User: A loop glutamate on human Toll-like receptor 5 (TLR5) sits against three consecutive residues of this nanobody. What does the site around it want from a binder?

TLR5 target: YKYDAYLCFSSKDFTWVQNALLKHLDTQYSDQNRFNLCFEERDFVPGENRIANIQDAIWNSRKIVCLVSRHFLRDGWCLEAFSYAQGRCLSDLNSALIMVVVGSLSQYQLMKHQSIRGFVQKQQYLRWPEDLQDVGWFLHKLSQQI

Starting nanobody: EVQLVESGGGLVQPGGSLRLSCAASGFTFSDYAMGWFRQAPGQEREFVALISWSGGSTDYSDSAKGRFTISRDNAKNTVYLQMNSLKPEDTGVYFCAAVQYIYDSSGTYDYWGQGTQVTVSS

Folding the sequences together gives this model.
Amino acid sequence: YKYDAYLCFSSKDFTWVQNALLKHLDTQYSDQNRFNLCFEERDFVPGENRIANIQDAIWNSRKIVCLVSRHFLRDGWCLEAFSYAQGRCLSDLNSALIMVVVGSLSQYQLMKHQSIRGFVQKQQYLRWPEDLQDVGWFLHKLSQQI
Amino acid sequence: EVQLVESGGGLVQPGGSLRLSCAASGFTFSDYAMGWFRQAPGQEREFVALISWSGGSTDYSDSAKGRFTISRDNAKNTVYLQMNSLKPEDTGVYFCAAVQYIYDSSGTYDYWGQGTQVTVSS
Repeated sequence: YKYDAYLCFSSKDFTWVQNALLKHLDTQYSDQNRFNLCFEERDFVPGENRIANIQDAIWNSRKIVCLVSRHFLRDGWCLEAFSYAQGRCLSDLNSALIMVVVGSLSQYQLMKHQSIRGFVQKQQYLRWPEDLQDVGWFLHKLSQQI
Repeated sequence: EVQLVESGGGLVQPGGSLRLSCAASGFTFSDYAMGWFRQAPGQEREFVALISWSGGSTDYSDSAKGRFTISRDNAKNTVYLQMNSLKPEDTGVYFCAAVQYIYDSSGTYDYWGQGTQVTVSS
């Protein structure tokens, strides 16, 4: 694989993704970090078909991390990427797709979205912590799953 | 348009109390963690307190612990800072800030207020 993980997130969440995740995980942000990550704002080819860029990122990445926020759920491209990533993982009992719920989304609110409903019903997701003291432990746990 | 408007600052004697308020508009308040910061003249802005979007988790600077209490009322789109046992070193401009998805106490915040002056002096 070209990448350890593709981070799929809404562009409206980019500042949080950069400061909370990329600065601590991505080798291009620090050589102390562990993972070669892919994300749209840096790694997509401008002017190329957006669905083709998403499919290439999913195909060339060992893991797919979907950062499911309220913005993600309102973005048809993010939901399409989630569905496509599930299709890649159908033959693997250990899913390559990692779902991370971010923000004030309840299980009831998540269940309204057909694309993610299977993951939500099985409680197959991580939740970004509300308590600052748990952020470091969460990053360690996410790193173990990548 | 996003607005954060602080109020409740003023002049108070050492040992006194003040309650700061920050009224928020232009965004879904219940999706945001809220923080208070302060800045004394000639100094960098420093973290004071933070409250999660539900109000279920709070964090304080060492100087604020035990004296200050952050709270929020999501029905009124308002965050509060109750400041007790005030000291001259608490003097400064107090800023309200909002961030979606908390990640550290001193990190980048999405929105900032204009600030309210707090002066603790005999």

Expert: That is target Glu130, met by binder Ser52, Trp53 and Ser54 in CDR2. Binder Asp31 in CDR1 forms a salt bridge with target Arg70, while Tyr101 and Tyr103 in CDR3 lie against target Trp16. Numbering is sequential along each chain, not by an antibody scheme. All structures and outcomes here are computed, not measured.

User: In CDR3, Val99 has no stable target contact and Gln100 grazes target Trp16 and His71. What is the predicted impact of V99P/Q100E?

Expert: Predicted binding falls sharply, so the start remains the working design. No reliable pose emerges. Proline may distort the base of CDR3, but this step cannot separate the swaps.

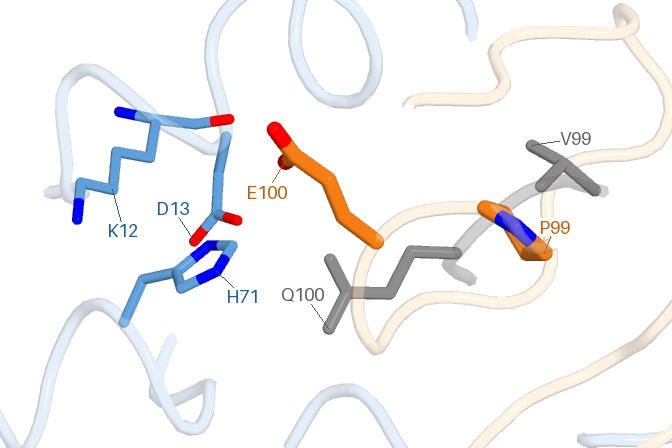
V99P/Q100E near target Lys12, Asp13 and His71, with old side chains gray, new ones orange and target residues blue. The close-ups each come from a single predicted structure, whose polar contacts are dashed; the discussion ignores those that don't recur across predictions.

User: Binder Trp53 rests on target Ser104 and Glu130. Would W53A be a stronger or weaker candidate?

Expert: Neither; it is predicted to be equivalent and is not kept. Alanine hardly reaches those residues, and binder Asp31, Ser54 and Ser57 lose contacts too. The contacts don't explain why this costs so little.

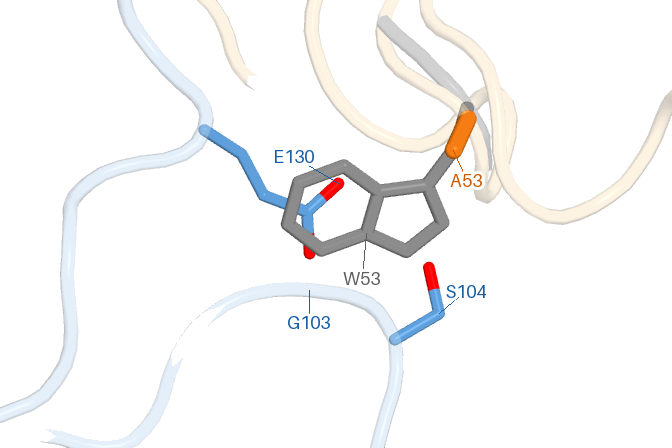
W53A beside target Gly103, Ser104 and Glu130.

User: Binder Tyr103 touches target Trp16, Asn19 and Ala20, hydrogen-bonding to Asn19. Could swapping it along with the lightly engaged Gln100, as Q100E/Y103L, weaken the modelled interaction?

Expert: Unlikely; predicted binding stays similar, and the working design stands. Leu103 keeps the Trp16 and Ala20 packing without the hydrogen bond. Glu100 hydrogen-bonds to target His71 but approaches negatively charged Asp13, so gains and losses may cancel.

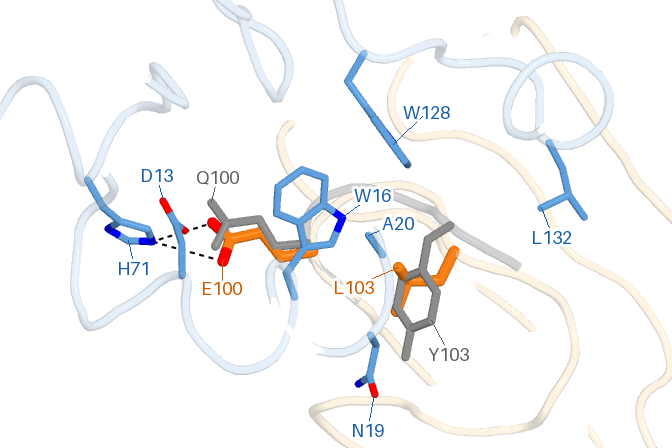
Q100E/Y103L with target Asp13, Trp16, Asn19, Ala20 and His71.

User: Phe27 in CDR1 has no lasting target contact, and Gln100 still only grazes the site. Could F27R/Q100E boost predicted affinity?

Expert: Yes, predicted binding improves, and this becomes the working design. Glu100 forms a salt bridge with target Arg70 and packs against and hydrogen-bonds to His71, though Asp13 remains close. Arg27 finds no partner, making the salt bridge a plausible reason, but neither swap is isolated.

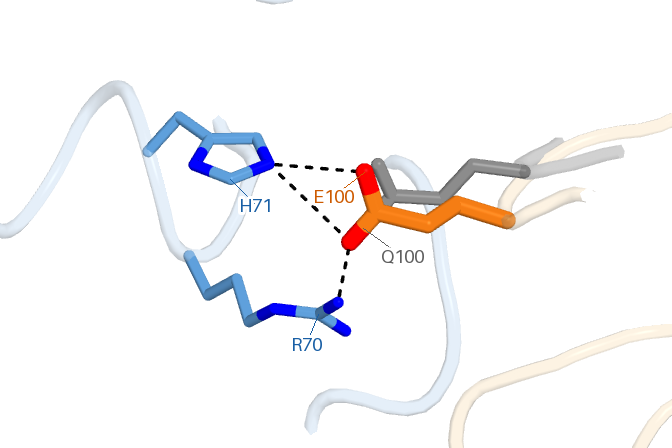
Q100E beside target Arg70 and His71.

User: Ile102 in CDR3 touches target Leu132 and makes a backbone hydrogen bond to Trp128, while binder Arg27 is unengaged. How does R27F/I102R affect binding?

Expert: Computed binding is essentially unaffected, so neither swap is kept. Arg102 preserves both contacts, probably because the backbone bond needs no particular side chain and arginine's long stem can lie against leucine. Binder Tyr103 loses its hydrogen bond to target Asn19.

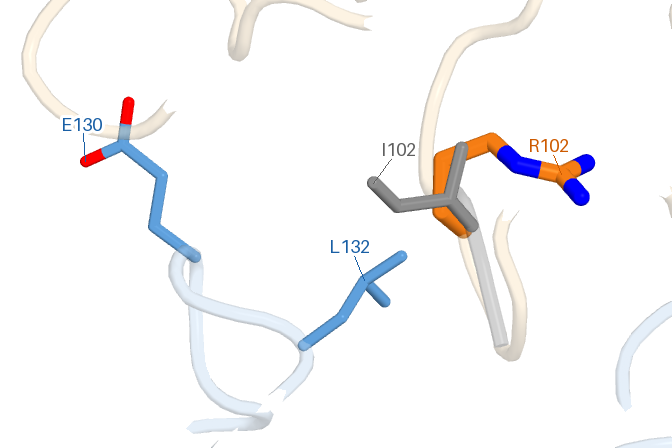
I102R near target Glu130 and Leu132.

User: Asp104 in CDR3 just brushes target Leu132. With the same reversal at binder position 27, would R27F/D104G be stronger or weaker?

Expert: Much weaker, by prediction, and it is dropped. There is no trustworthy pose to read contacts from. Since R27F is tolerated in the previous step, suspicion falls on glycine, which may make CDR3 too flexible.

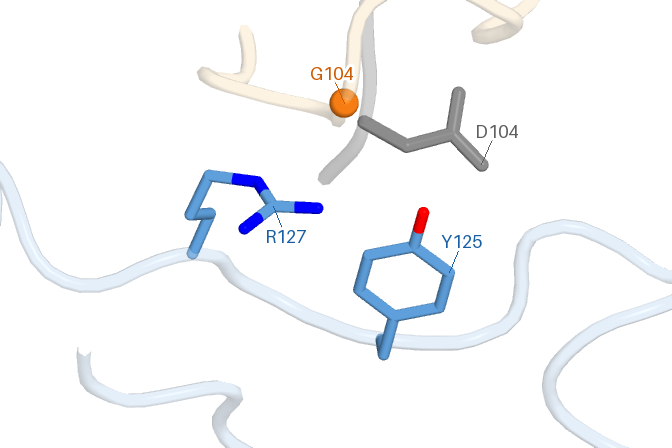
D104G, with the old binder laid onto the new pose, near target Tyr125 and Arg127.

User: Ser30 in CDR1 skims target Ser104, and binder Ser54 hydrogen-bonds to target Glu130 through backbone and side chain. Could S30Q/S54D weaken the modelled interaction?

Expert: Yes, predicted binding weakens, so the working design stays. Gln30 still only skims Ser104, while Asp54 loses both bonds and puts a negative charge beside Glu130. Among other shifts, binder Ser52 loses its Glu130 hydrogen bond and Trp53 gains one. Repulsion is the likely culprit, though the swaps come together.

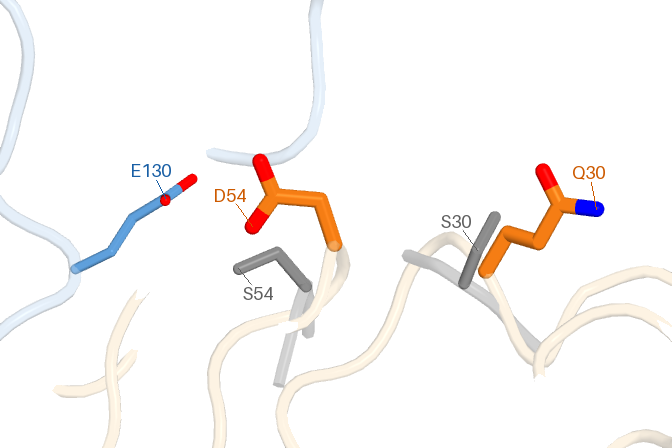
S30Q/S54D with target Glu130.

User: Binder Arg27 remains without a partner, and Trp53 lies on target Ser104 and Glu130. Could R27F/W53Y boost predicted affinity?

Expert: Yes, computed binding rises, and both swaps carry forward. Tyr53 touches the same residues and Phe27 makes no steady contact. The smaller ring may fit more comfortably, but the contacts don't account for the gain.

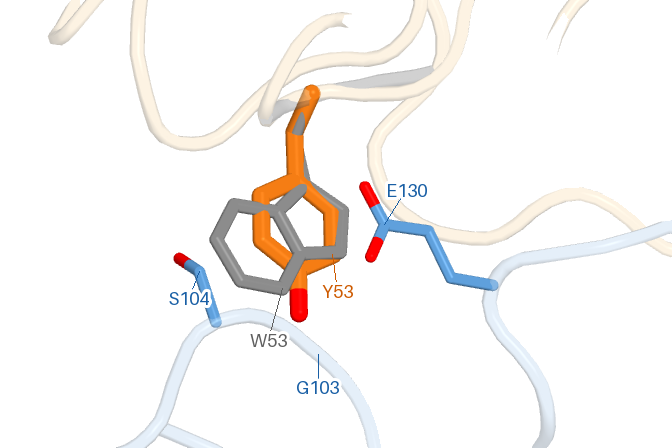
W53Y beside target Gly103, Ser104 and Glu130.

User: Ala33 in CDR1 has no regular target contact, and Ser105 in CDR3 grazes target Leu132. What is the impact of A33Y/S105A?

Expert: Predicted binding strength increases, giving a new working design. Tyr33 lies against target Glu130 and hydrogen-bonds to its backbone, while Ala105 stays marginal. Elsewhere, binder Tyr101 gains packing on target Asp13 and Ser69, binder Glu100 loses its His71 hydrogen bond, and binder Asp59 nears the like charge of target Asp131. Tyrosine plausibly spans a gap that alanine cannot, although S105A may contribute.

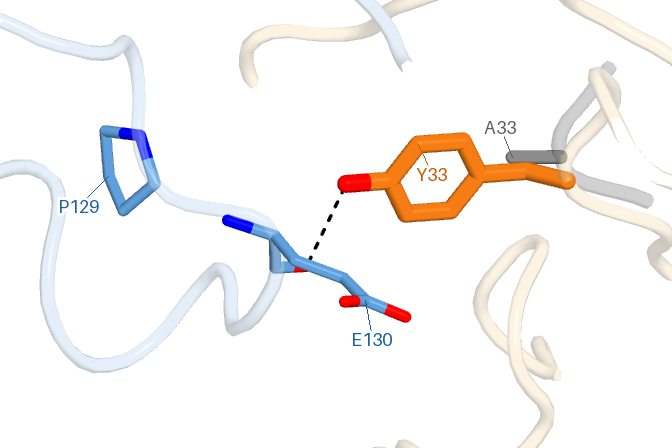
A33Y beside target Pro129 and Glu130.

User: That Asp59 is in CDR2, and Thr108 in CDR3 brushes target Thr15. Would D59L/T108E be a stronger or weaker candidate?

Expert: Neither; it is modelled as equivalent and is set aside. Leu59 removes the charge conflict and meets target Leu132 and Gln133, but binder Leu50 loses Leu132, so one hydrophobic contact may simply replace another. Glu108 scarcely reaches Thr15.

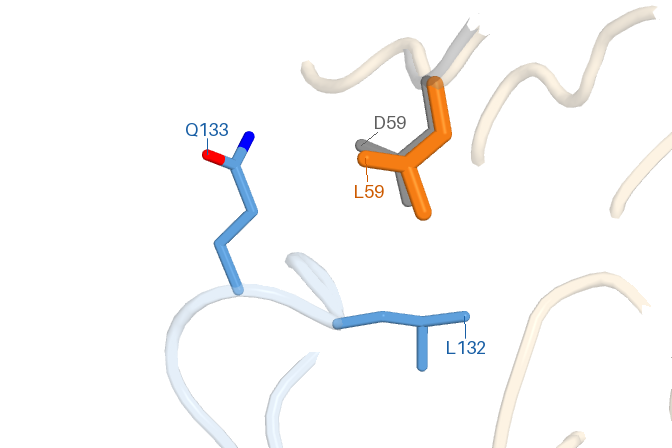
D59L beside target Leu132 and Gln133.

User: Binder Tyr53 now covers target Gly103, Ser104 and Glu130. In CDR3, Ser106 is unengaged and Thr108 skims target Thr15. Could Y53W/S106T/T108L weaken the modelled interaction?

Expert: Unlikely; expected binding stays similar, and nothing carries forward. Trp53 covers the same patch, Thr106 stays free, and Leu108 settles against Thr15. Either ring seems to suit this patch.

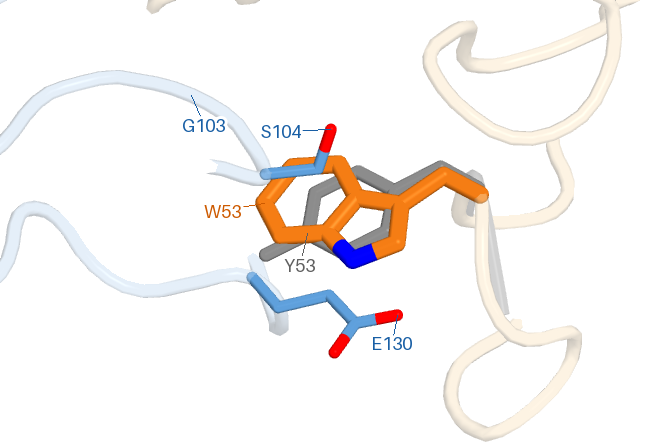
Y53W with target Gly103, Ser104 and Glu130.

User: Ser57 in CDR2 touches and hydrogen-bonds to target Asp131. Could S57Y boost predicted affinity?

Expert: No, predicted binding slips slightly, so serine stays. Tyr57 spreads over target Asp131, Leu132 and Gln133 but gives up the hydrogen bond, and binder Leu50 loses Leu132. The broader contact apparently falls short of repaying those losses.

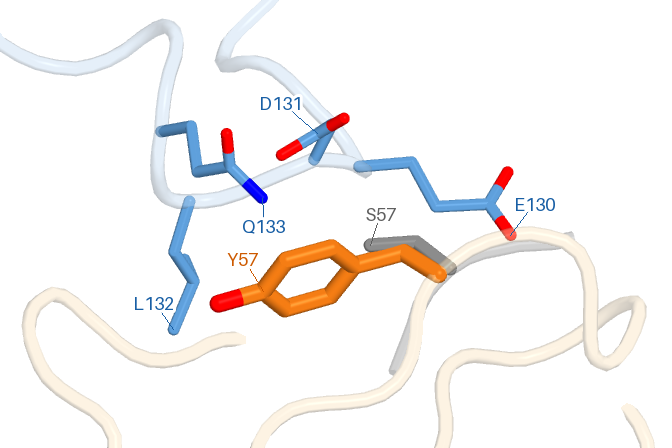
S57Y near target Glu130, Asp131, Leu132 and Gln133.

User: Binder Tyr53 covers its usual patch, Ile102 holds target Trp128 and Leu132, and binder Ser106 is free. What does Y53W/I102M/S106E do?

Expert: Computed binding is about unchanged, and the working design stands. Trp53 and Met102 reproduce the old contacts and Glu106 finds none, which may explain the tie. Binder Tyr33 gains contact with target Leu132, and binder Tyr101 a hydrogen bond to target His71, without evident benefit.

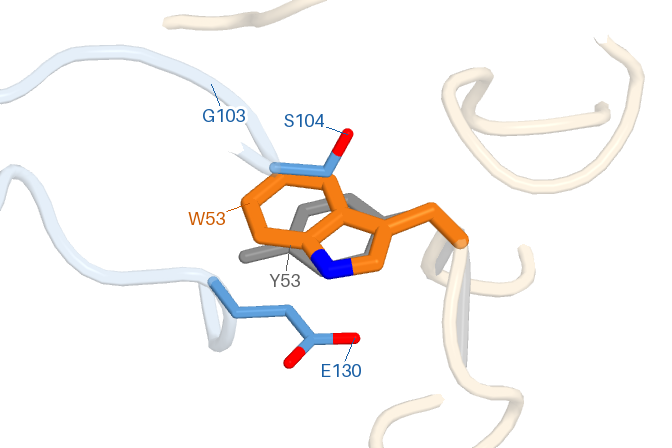
Y53W near target Gly103, Ser104 and Glu130.

User: Binder Asp59 still sits near target Asp131, and binder Ile102 against target Trp128 and Leu132. Would D59L/I102M be stronger or weaker?

Expert: Neither, according to the prediction, so it is not adopted. Met102 keeps both contacts. Leu59 reaches target Leu132 and Gln133, and Leu132 gains binder Tyr33 while losing Leu50, again suggesting an even trade.

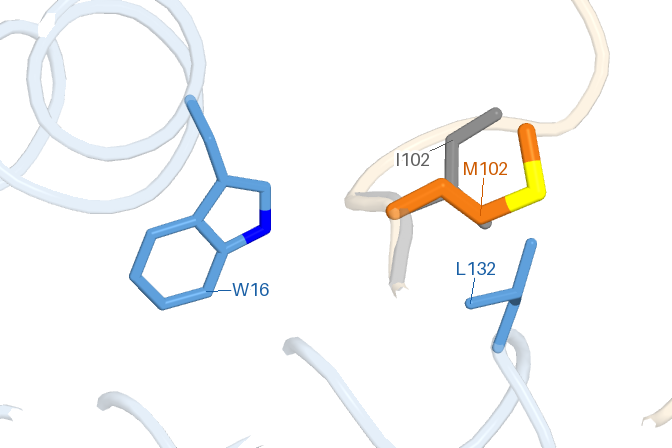
I102M beside target Trp16 and Leu132.

User: Which design comes out best overall?

Expert: The one carrying A33Y/W53Y/Q100E/S105A, with Phe27 restored. It is predicted to bind far better than the start, with a confidently modelled interface.

Final nanobody: EVQLVESGGGLVQPGGSLRLSCAASGFTFSDYYMGWFRQAPGQEREFVALISYSGGSTDYSDSAKGRFTISRDNAKNTVYLQMNSLKPEDTGVYFCAAVEYIYDASGTYDYWGQGTQVTVSS

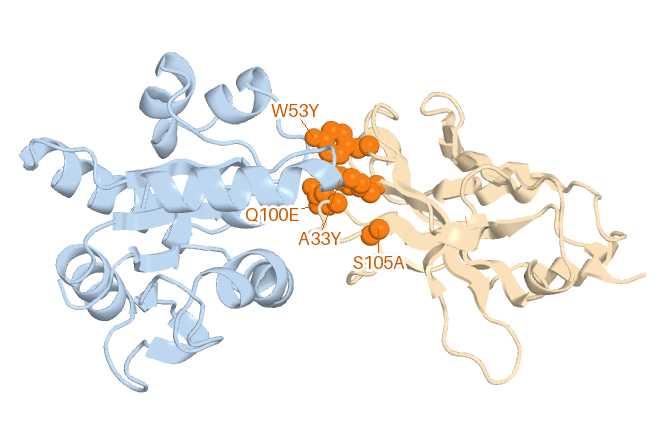
The whole final complex, with TLR5 pale blue, the nanobody pale orange and side chains that differ from the start as orange spheres.

User: So what does this target want from a binder?

Expert: The predictions favor neutral hydrogen-bond donors around target Glu130 and Asp131: serines at binder positions 52, 54 and 57, and tyrosine at 33. Tyrosine or tryptophan fits at 53, though alanine is tolerated in the starting design. Acidic binder residues at 31 and 100 pair with target Arg70.

In CDR3, Tyr101, never swapped, sits among target Asp13, Trp16, Ser69, Val102 and Gly103. Binder position 102 supplies a backbone bond to target Trp128 and accepts isoleucine, methionine or arginine against Leu132, while 103 accommodates tyrosine or leucine.

The predictions argue against an acid at binder position 54, proline at 99 and glycine at 104, though each appears only alongside another swap, and mildly against a bulky ring at 57. Designs with extra hydrophobic contact at 59 or 108 show no predicted gain.